Biochemist: How does a small helical protein grip a surface where exposed backbone, greasy patches and charged side chains lie side by side? That is the problem posed by this dirigent protein from Linum tenue.

The target: MALKNEKLTHLHFYYHNLLAGPNVTALPLNPKDFNHPAGLFGRLTMADNPLTLDPELNSTTVGRAQGLYGVASRTDATFMELFNFVFKADGEYRGSTVTVLGRNHILAAGIREMPVVGGTGVFGFARGKVHVKTHSFNTTTGNTVVKCDVYVFHY

The starting 72-residue minibinder: SEERKARRERRRSKFSQELTMEQIQENLEDDLDELEEEEANRQEIFDSVAGGKELTEQELEQRVLELMFDGQ

Predicted structure:
């Protein structure tokens, strides 16, 4: 039985995974000398990544992505990702969250997609998807800016 | 078209907006106009990671993983 008065909301923001520099936001959890026969398979990173309105890190903050990602393929750069998008308490969503748990092959062509598996607050009972596109990748530091388009059904 | 591009830019300039399913379909159609630009951007990233070397796809994937975990 479907809930009444479903809404479809589009959220648009930039996600910053910062591995180096003055404001590191992502922390690899395995020791640096961790060795697995299949290379970096099984490496995990915990992250508390800012979400901004524009690609620049110093643009308006709309929330944070808090969660983890890990290499879930023995052969390529495919990640398992679990994030809560936590929106600012003093913003229009008053600390509501959207939860994503998905697979992301970061070198795949086109728009990569992960499901919305739930949410809290305004996004209670949420379902949907997020489309991610790499905006920039710093080949010296590994710092990454990702454009996110979230399509979320909620009440 | 320029009209479609302007519509898309207005929608993407906002953090949040409520949409109908028809408007979602319009966003997906507008994304087709972006396809060549997105592929060129990906290629620039790949070329930068490769650093002028000819890398296989597997080597490129490994190099990206190394940057994401070991940093430089």
């Amino acid at each position: 039985m479907a809930l009444k008065n479903e809404k479809l909301t589009h959220l648009h923001f930039y996600y910053h995974n910062l591995l180096a520099g003055p404001n590191v936001t992502a922390l690899p959890l395995n020791p640096k000398d961790f060795n697995h026969p299949a290379g970096l398979f099984g490496r995990l990173t915990m992250a508390d990544n800012p979400l901004t309105l524009d690609p620049e890190l110093n643009s308006t903050t709309v929330g944070r992505a808090q969660g983890l990602y890990g290499v879930a393929s023995r052969t390529d750069a495919t990640f398992m990702e679990l994030f809560n998008f936590v929106f600012k308490a003093d913003g229009e969503y008053r600390g509501s969250t959207v939860t994503v748990l998905g697979r992301n092959h970061i070198l795949a062509a086109g728009i990569r997609e992960m499901p919305v598996v739930g949410g809290t607050g305004v996004f209670g009972f949420a379902r949907g998807k997020v489309h991610v596109k790499t905006h920039s990748f710093n080949t010296t530091t590994g710092n990454t800016v990702v454009k996110c388009d979230v399509y979320v059904f909620h009440y | 078209s320029e009209e479609r591009k302007a519509r898309r830019e207005r929608r993407r300039s906002k953090f949040s907006q409520e949409l109908t399913m028809e408007q979602i379909q319009e966003n997906l159609e507008d994304d087709l106009d972006e396809l060549e630009e997105e592929e060129a951007n990906r290629q620039e990233i790949f070329d930068s990671v490769a650093g002028g070397k000819e890398l296989t796809e597997q080597e490129l994937e490994q190099r990206v993983l190394e940057l994401m975990f070991d940093g430089q």

Structural biologist: Every structure and change in binding here is computed, not measured. Each round is compared with the parent sequence, meaning the best design so far.

Biochemist: Binder E38 in helix 2 touches target K133, and L65 in helix 3 touches target L40, V71, A77 and F79. Do E38A and L65Y improve affinity?

Structural biologist: No, predicted affinity drops. Alanine still meets K133, while tyrosine trades V71 for hydrogen bonds to the target backbone at D76, A77 and T78. The ring may fit poorly, but either mutation could be responsible.

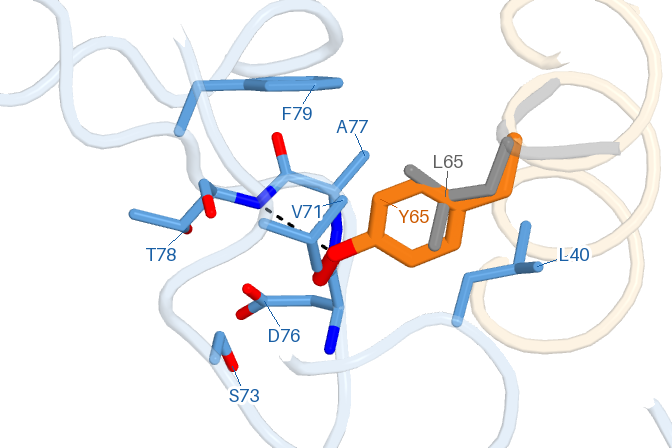
L65Y near target L40, V71, A77 and F79, with the old side chain gray, the new one orange and target residues blue. Dashes in these pictures mark polar contacts in a single prediction; a bond that most other predictions lack is treated as absent in the text.

Biochemist: Binder R12 in helix 1 pairs with target D149, lies near K133 and K147, and makes a backbone hydrogen bond to target H12. What's the likely effect of R12H?

Structural biologist: Likely no real change. Histidine keeps that bond, rests against target H12 and hydrogen-bonds to K147. Reduced repulsion may offset the lost salt bridge. The parent sequence stays.

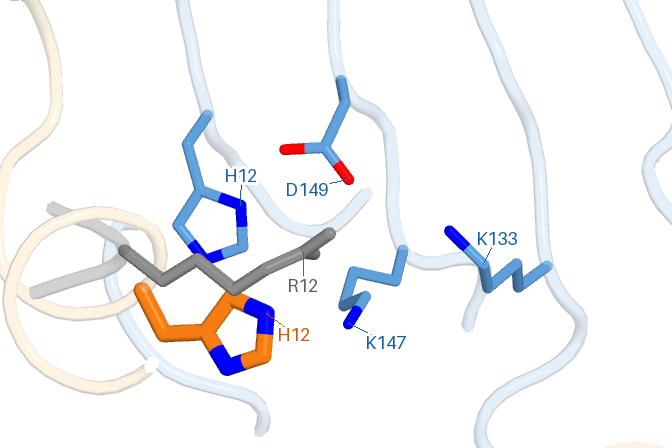
R12H beside target H12, K133, K147 and D149.

Biochemist: Binder Q62 in helix 3 only grazes target L40. How would Q62K change engagement?

Structural biologist: Modelled engagement is about the same, so glutamine stays. Lysine finds no lasting contact, suggesting that the brush with L40 matters little.

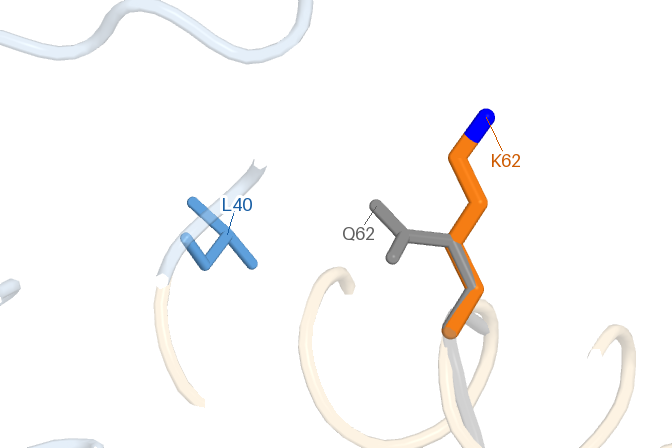
Q62K beside target L40.

Biochemist: Characterise E38I with E66A. Binder E38 touches target K133, while E66 in helix 3 skims target L40.

Structural biologist: Favourable: predicted binding improves, and both enter the parent sequence. I38 lies against target G110, I111 and K133, and binder L35 now reaches I111 too. A66 still only skims L40, so the enlarged nonpolar patch seems the likelier cause, though this round cannot separate the mutations.

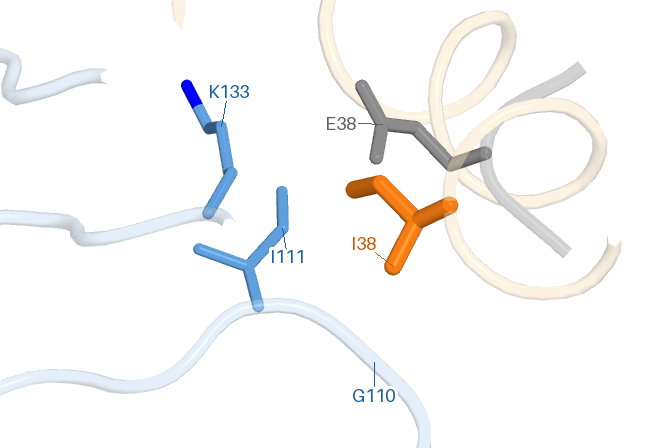
E38I beside target G110, I111 and K133.

Biochemist: Binder Q62 now brushes target G39 and L40. Could you tell me whether Q62T improves affinity?

Structural biologist: No, computed affinity drops. Threonine has no stable target contact, but neither does the tolerated lysine. Perhaps its branching close to the backbone suits the helix poorly.

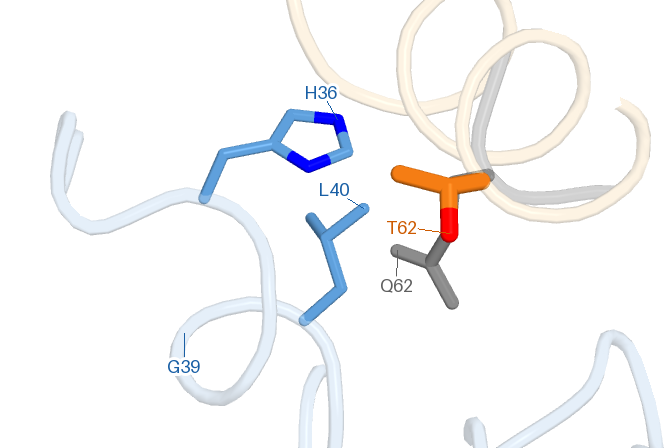
Q62T near target H36, G39 and L40.

Biochemist: Binder E61 in helix 3 hydrogen-bonds to target H105 and the A77 backbone, touches L107 and sits near acidic D76. What's the likely effect of E61R?

Structural biologist: Little predicted change, so glutamate stays. Arginine keeps the A77 bond, loses the one to H105, and reaches target A108 and the I106 backbone. These exchanges may cancel out.

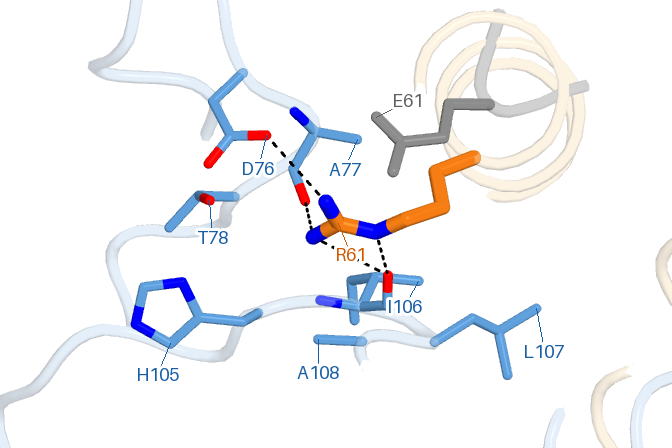
E61R near target D76, A77, H105, I106 and A108.

Biochemist: Binder I38 covers target G110, I111 and K133, and R42, a helical turn along, hydrogen-bonds to the backbone of target L107. How would I38L with R42K change engagement?

Structural biologist: The pair weakens modelled engagement. Leucine retains only K133, and lysine bonds to the backbone of target A108 instead. Both mutations conserve chemical character, so shape and reach probably matter at one or both positions.

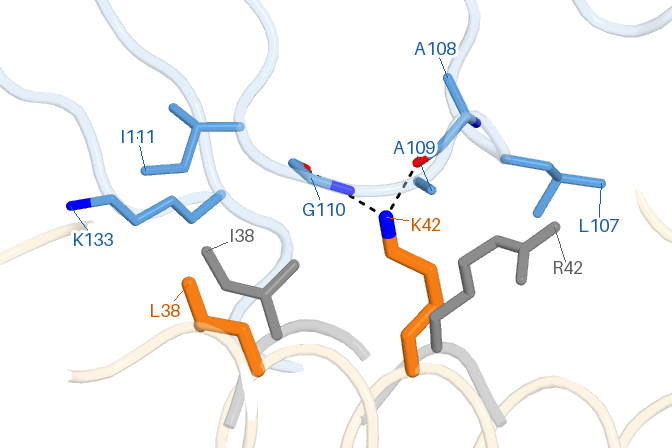
I38L and R42K near target L107, A108, G110, I111 and K133.

Biochemist: Binder N27 in helix 2 touches target Y151, and F69 in helix 3 nestles among target R43, L44, Y69, V71 and F79. Characterise N27H with F69N.

Structural biologist: Unfavourable: predicted binding suffers. H27 adds target H10, while N69 meets only target L40 and R43, with a backbone hydrogen bond to the latter. I suspect the lost aromatic packing, though neither mutation appears alone.

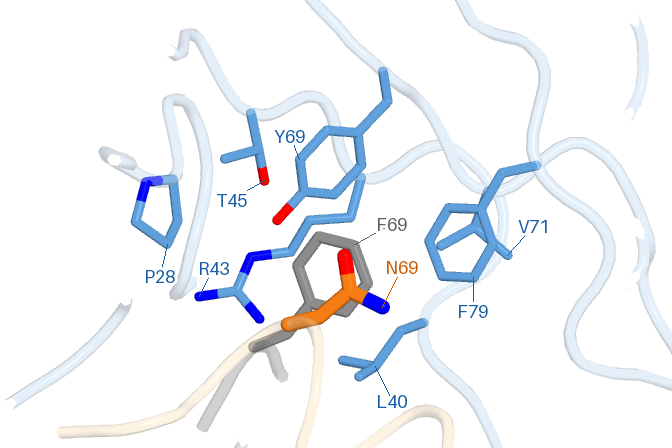
F69N near target L40, R43, Y69, V71 and F79.

Biochemist: Binder L19, in the loop after the short strand, pairs backbones with target L8 and touches H10. Does L19I improve affinity?

Structural biologist: Yes, predicted affinity improves, and I19 joins the parent sequence. It keeps the backbone bond and contacts target L8, T9 and H10. Its branched shape may fit this strand more closely.

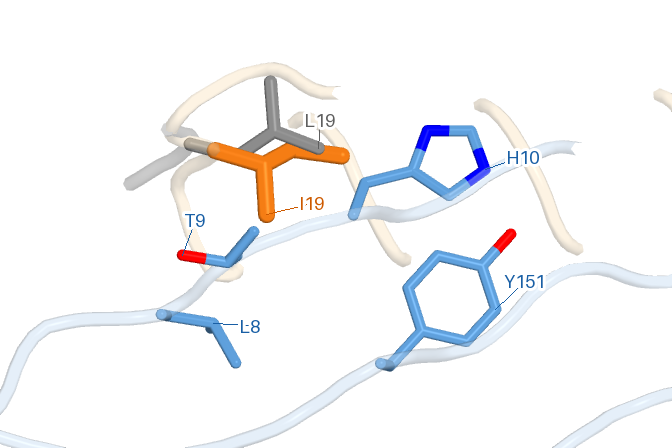
L19I beside target L8, T9, H10 and Y151.

Biochemist: Binder E34 in helix 2 forms a salt bridge with target K133, while E61 contacts target A77, H105 and L107. What's the likely effect of E34D with E61N?

Structural biologist: A loss in binding is expected. D34 keeps the bridge, but N61 merely touches A77 and loses both hydrogen bonds. That points toward position 61 without proving it.

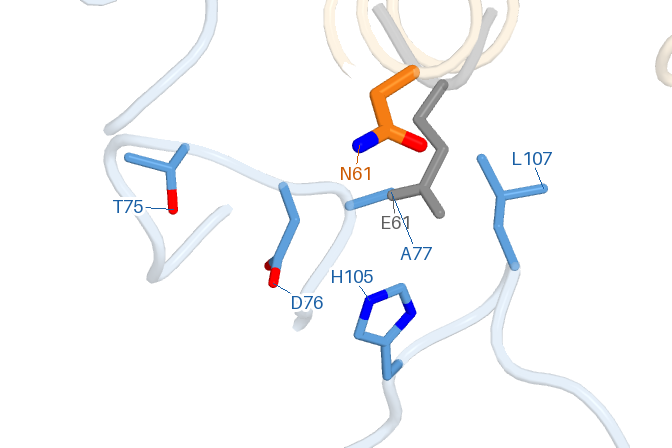
E61N near target D76, A77, H105 and L107.

Biochemist: Binder R42 bonds to the backbone of target L107. How would R42L change engagement?

Structural biologist: It greatly weakens predicted engagement. Leucine makes no persistent contact, and binder I38 loses target G110 and I111. Arginine's hydrogen bond may hold that target loop where I38 can reach it.

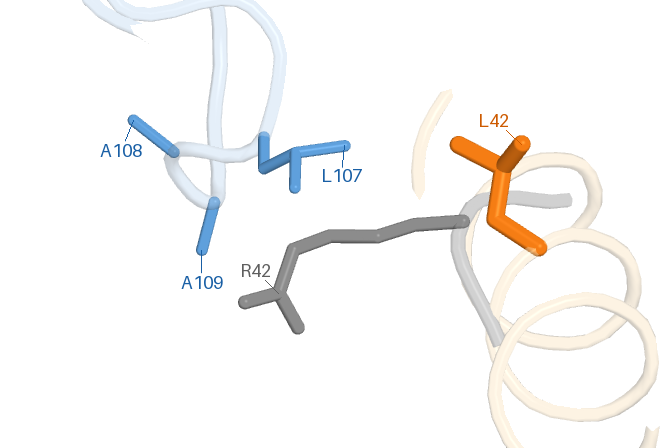
R42L near target L107, A108 and A109.

Biochemist: Binder R12 now rests against target H12. Characterise the effect of R12D.

Structural biologist: Favourable: computed binding improves, and D12 is carried forward. It still touches target H12, makes a backbone hydrogen bond to it and forms a salt bridge with K147. That attraction, which neutral histidine would lack, plausibly outweighs repulsion from target D149.

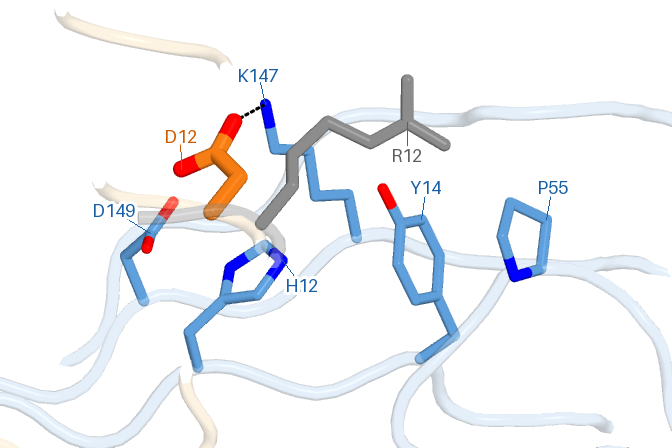
R12D beside target H12, K147 and D149.

Biochemist: Binder I19 contacts target L8, H10 and Y151, and D31 in helix 2 pairs with target K133 near D149. Do I19Y and D31V improve affinity?

Structural biologist: No, predicted affinity drops sharply. Tyrosine keeps the backbone pairing and hydrogen-bonds to H10, but stops packing against L8 and Y151. Valine touches target I111 and forfeits the salt bridge. Either loss could be costly.

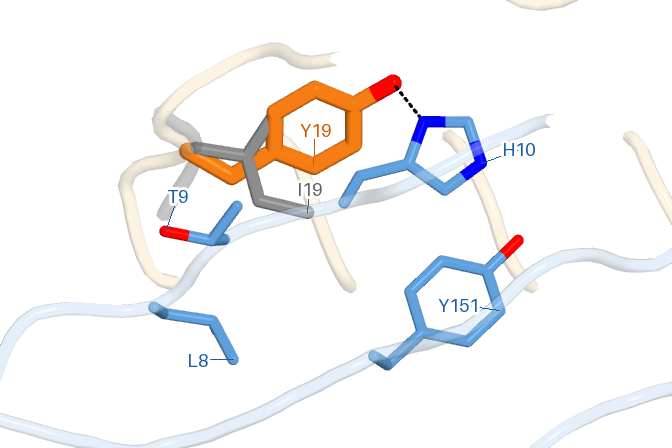
I19Y beside target L8, T9, H10 and Y151.

Biochemist: Binder G71, in the tail, has no settled contact with the target. What's the likely effect of G71P?

Structural biologist: No real change is predicted, and glycine stays. Proline just brushes target L19 and T141, probably too lightly to matter.

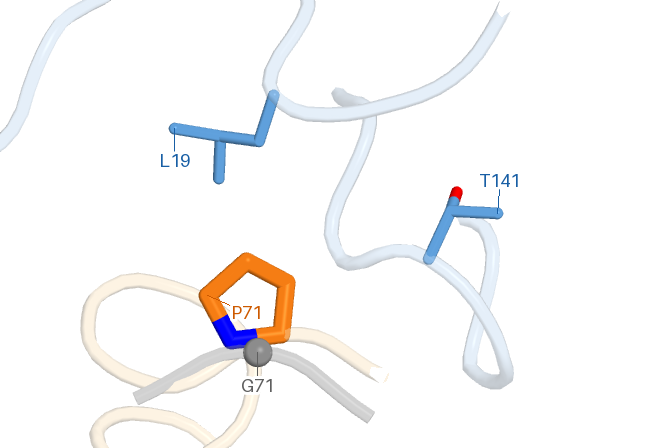
G71P near target L19 and T141.

Biochemist: Binder I38 sits against target G110, I111 and K133. How would reverting it, I38E, change engagement?

Structural biologist: Modelled engagement is far weaker. Glutamate keeps only K133, and binder L35 also loses I111. Because binder A66 remains, this isolates the value of isoleucine, which probably comes from covering that nonpolar patch.

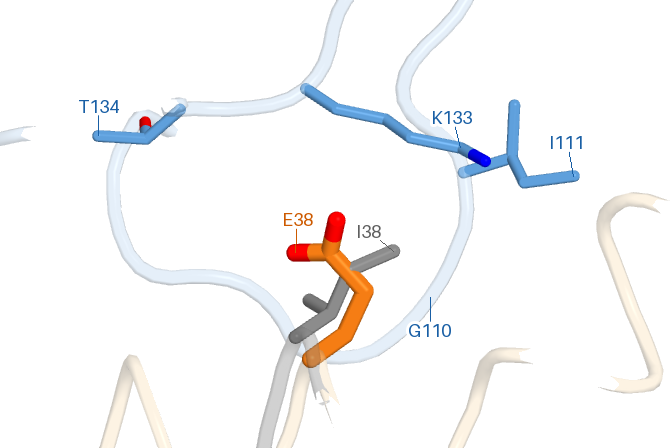
I38E beside target G110, I111 and K133.

Biochemist: Binder Q62 grazes target G39 and L40, while F69 contacts target R43, L44, Y69, V71 and F79. Characterise Q62V with F69Q.

Structural biologist: Unfavourable: computed binding suffers. Valine has no firm contact, and Q69 reaches only L40 and R43. Removing the ring may hurt, as may placing a threonine-like branch in the helix.

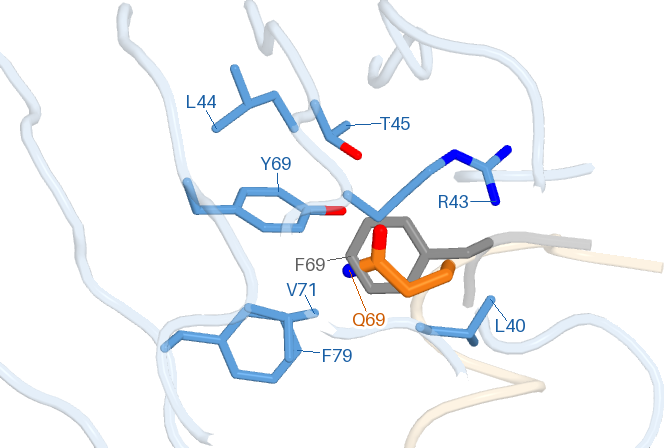
F69Q near target L40, R43, Y69, V71 and F79.

Biochemist: Binder loop residue T20 hardly touches target L8, and E61 bonds to target H105 and the A77 backbone. Do T20Y and E61D improve affinity?

Structural biologist: No, predicted affinity falls steeply. Yet tyrosine gains target E6, K7, L8 and F153, and aspartate keeps both hydrogen bonds. D61 now presses against acidic target D76, which might hurt, but the contacts don't explain so large a loss.

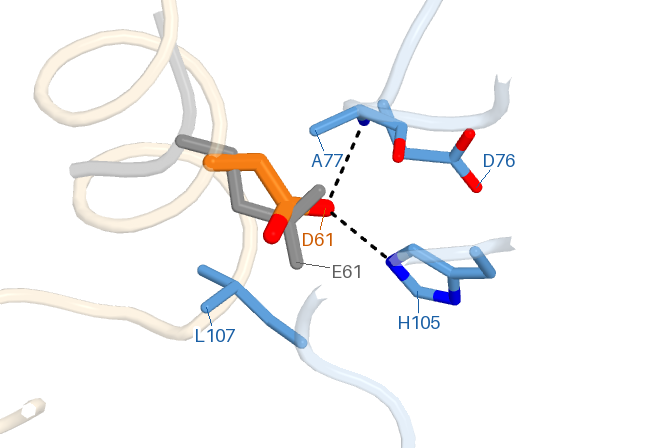
E61D near target D76, A77, H105 and L107.

Biochemist: Binder F46 in helix 2 leans on target L107. What's the likely effect of F46L?

Structural biologist: A predicted loss in binding. Leucine still touches L107, so the cause is unclear, though a smaller side chain may cover it less fully.

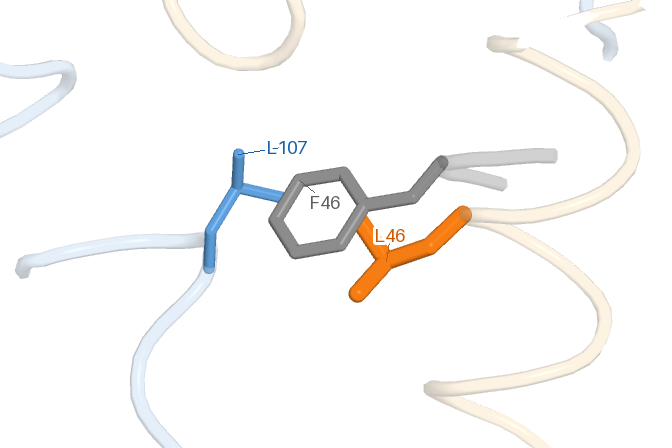
F46L beside target L107.

Biochemist: Which design comes out best overall?

Structural biologist: The one carrying R12D, L19I, E38I and E66A, which is predicted to bind far better than the start.

Its sequence: SEERKARRERRDSKFSQEITMEQIQENLEDDLDELEEIEANRQEIFDSVAGGKELTEQELEQRVLALMFDGQ

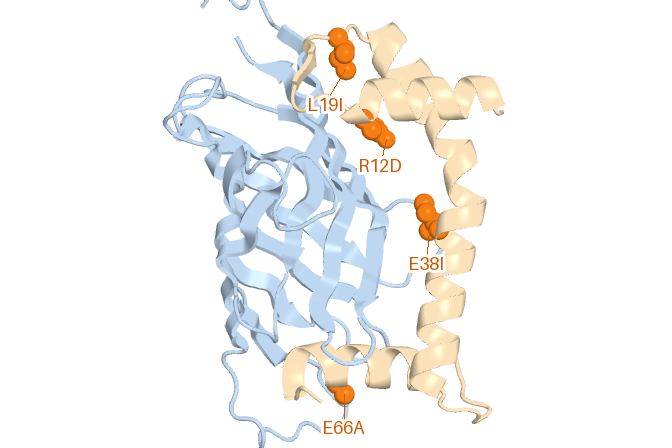
The whole final complex, with the target pale blue, the binder pale orange and side chains that differ from the start as orange spheres.

Biochemist: So what does this target want from a binder?

Structural biologist: The predictions favor backbone pairing along target L8, H10 and H12, supplied by binder I19, Q17 and F15, with isoleucine preferred to leucine at 19. Nearby, binder position 12 does best with an acid facing target K147. Binder F15 also occupies a hydrophobic patch, although no round tests it.

In helix 2, they favor isoleucine at 38 against target G110 and I111, arginine at 42 to reach the target's L107 backbone, and phenylalanine at 46 over the same residue. The clearest things to avoid are glutamate at 38 and leucine at 42.

In helix 3, they favor binder L65 and F69 against target V71 and F79, and a long hydrogen-bonding side chain of either charge at 61. Tyrosine at 65, amides at 69 and shorter residues at 61 all fare worse, though only in paired mutations. At binder position 62, they favor glutamine or lysine over branching near the backbone, even though that residue scarcely meets the target.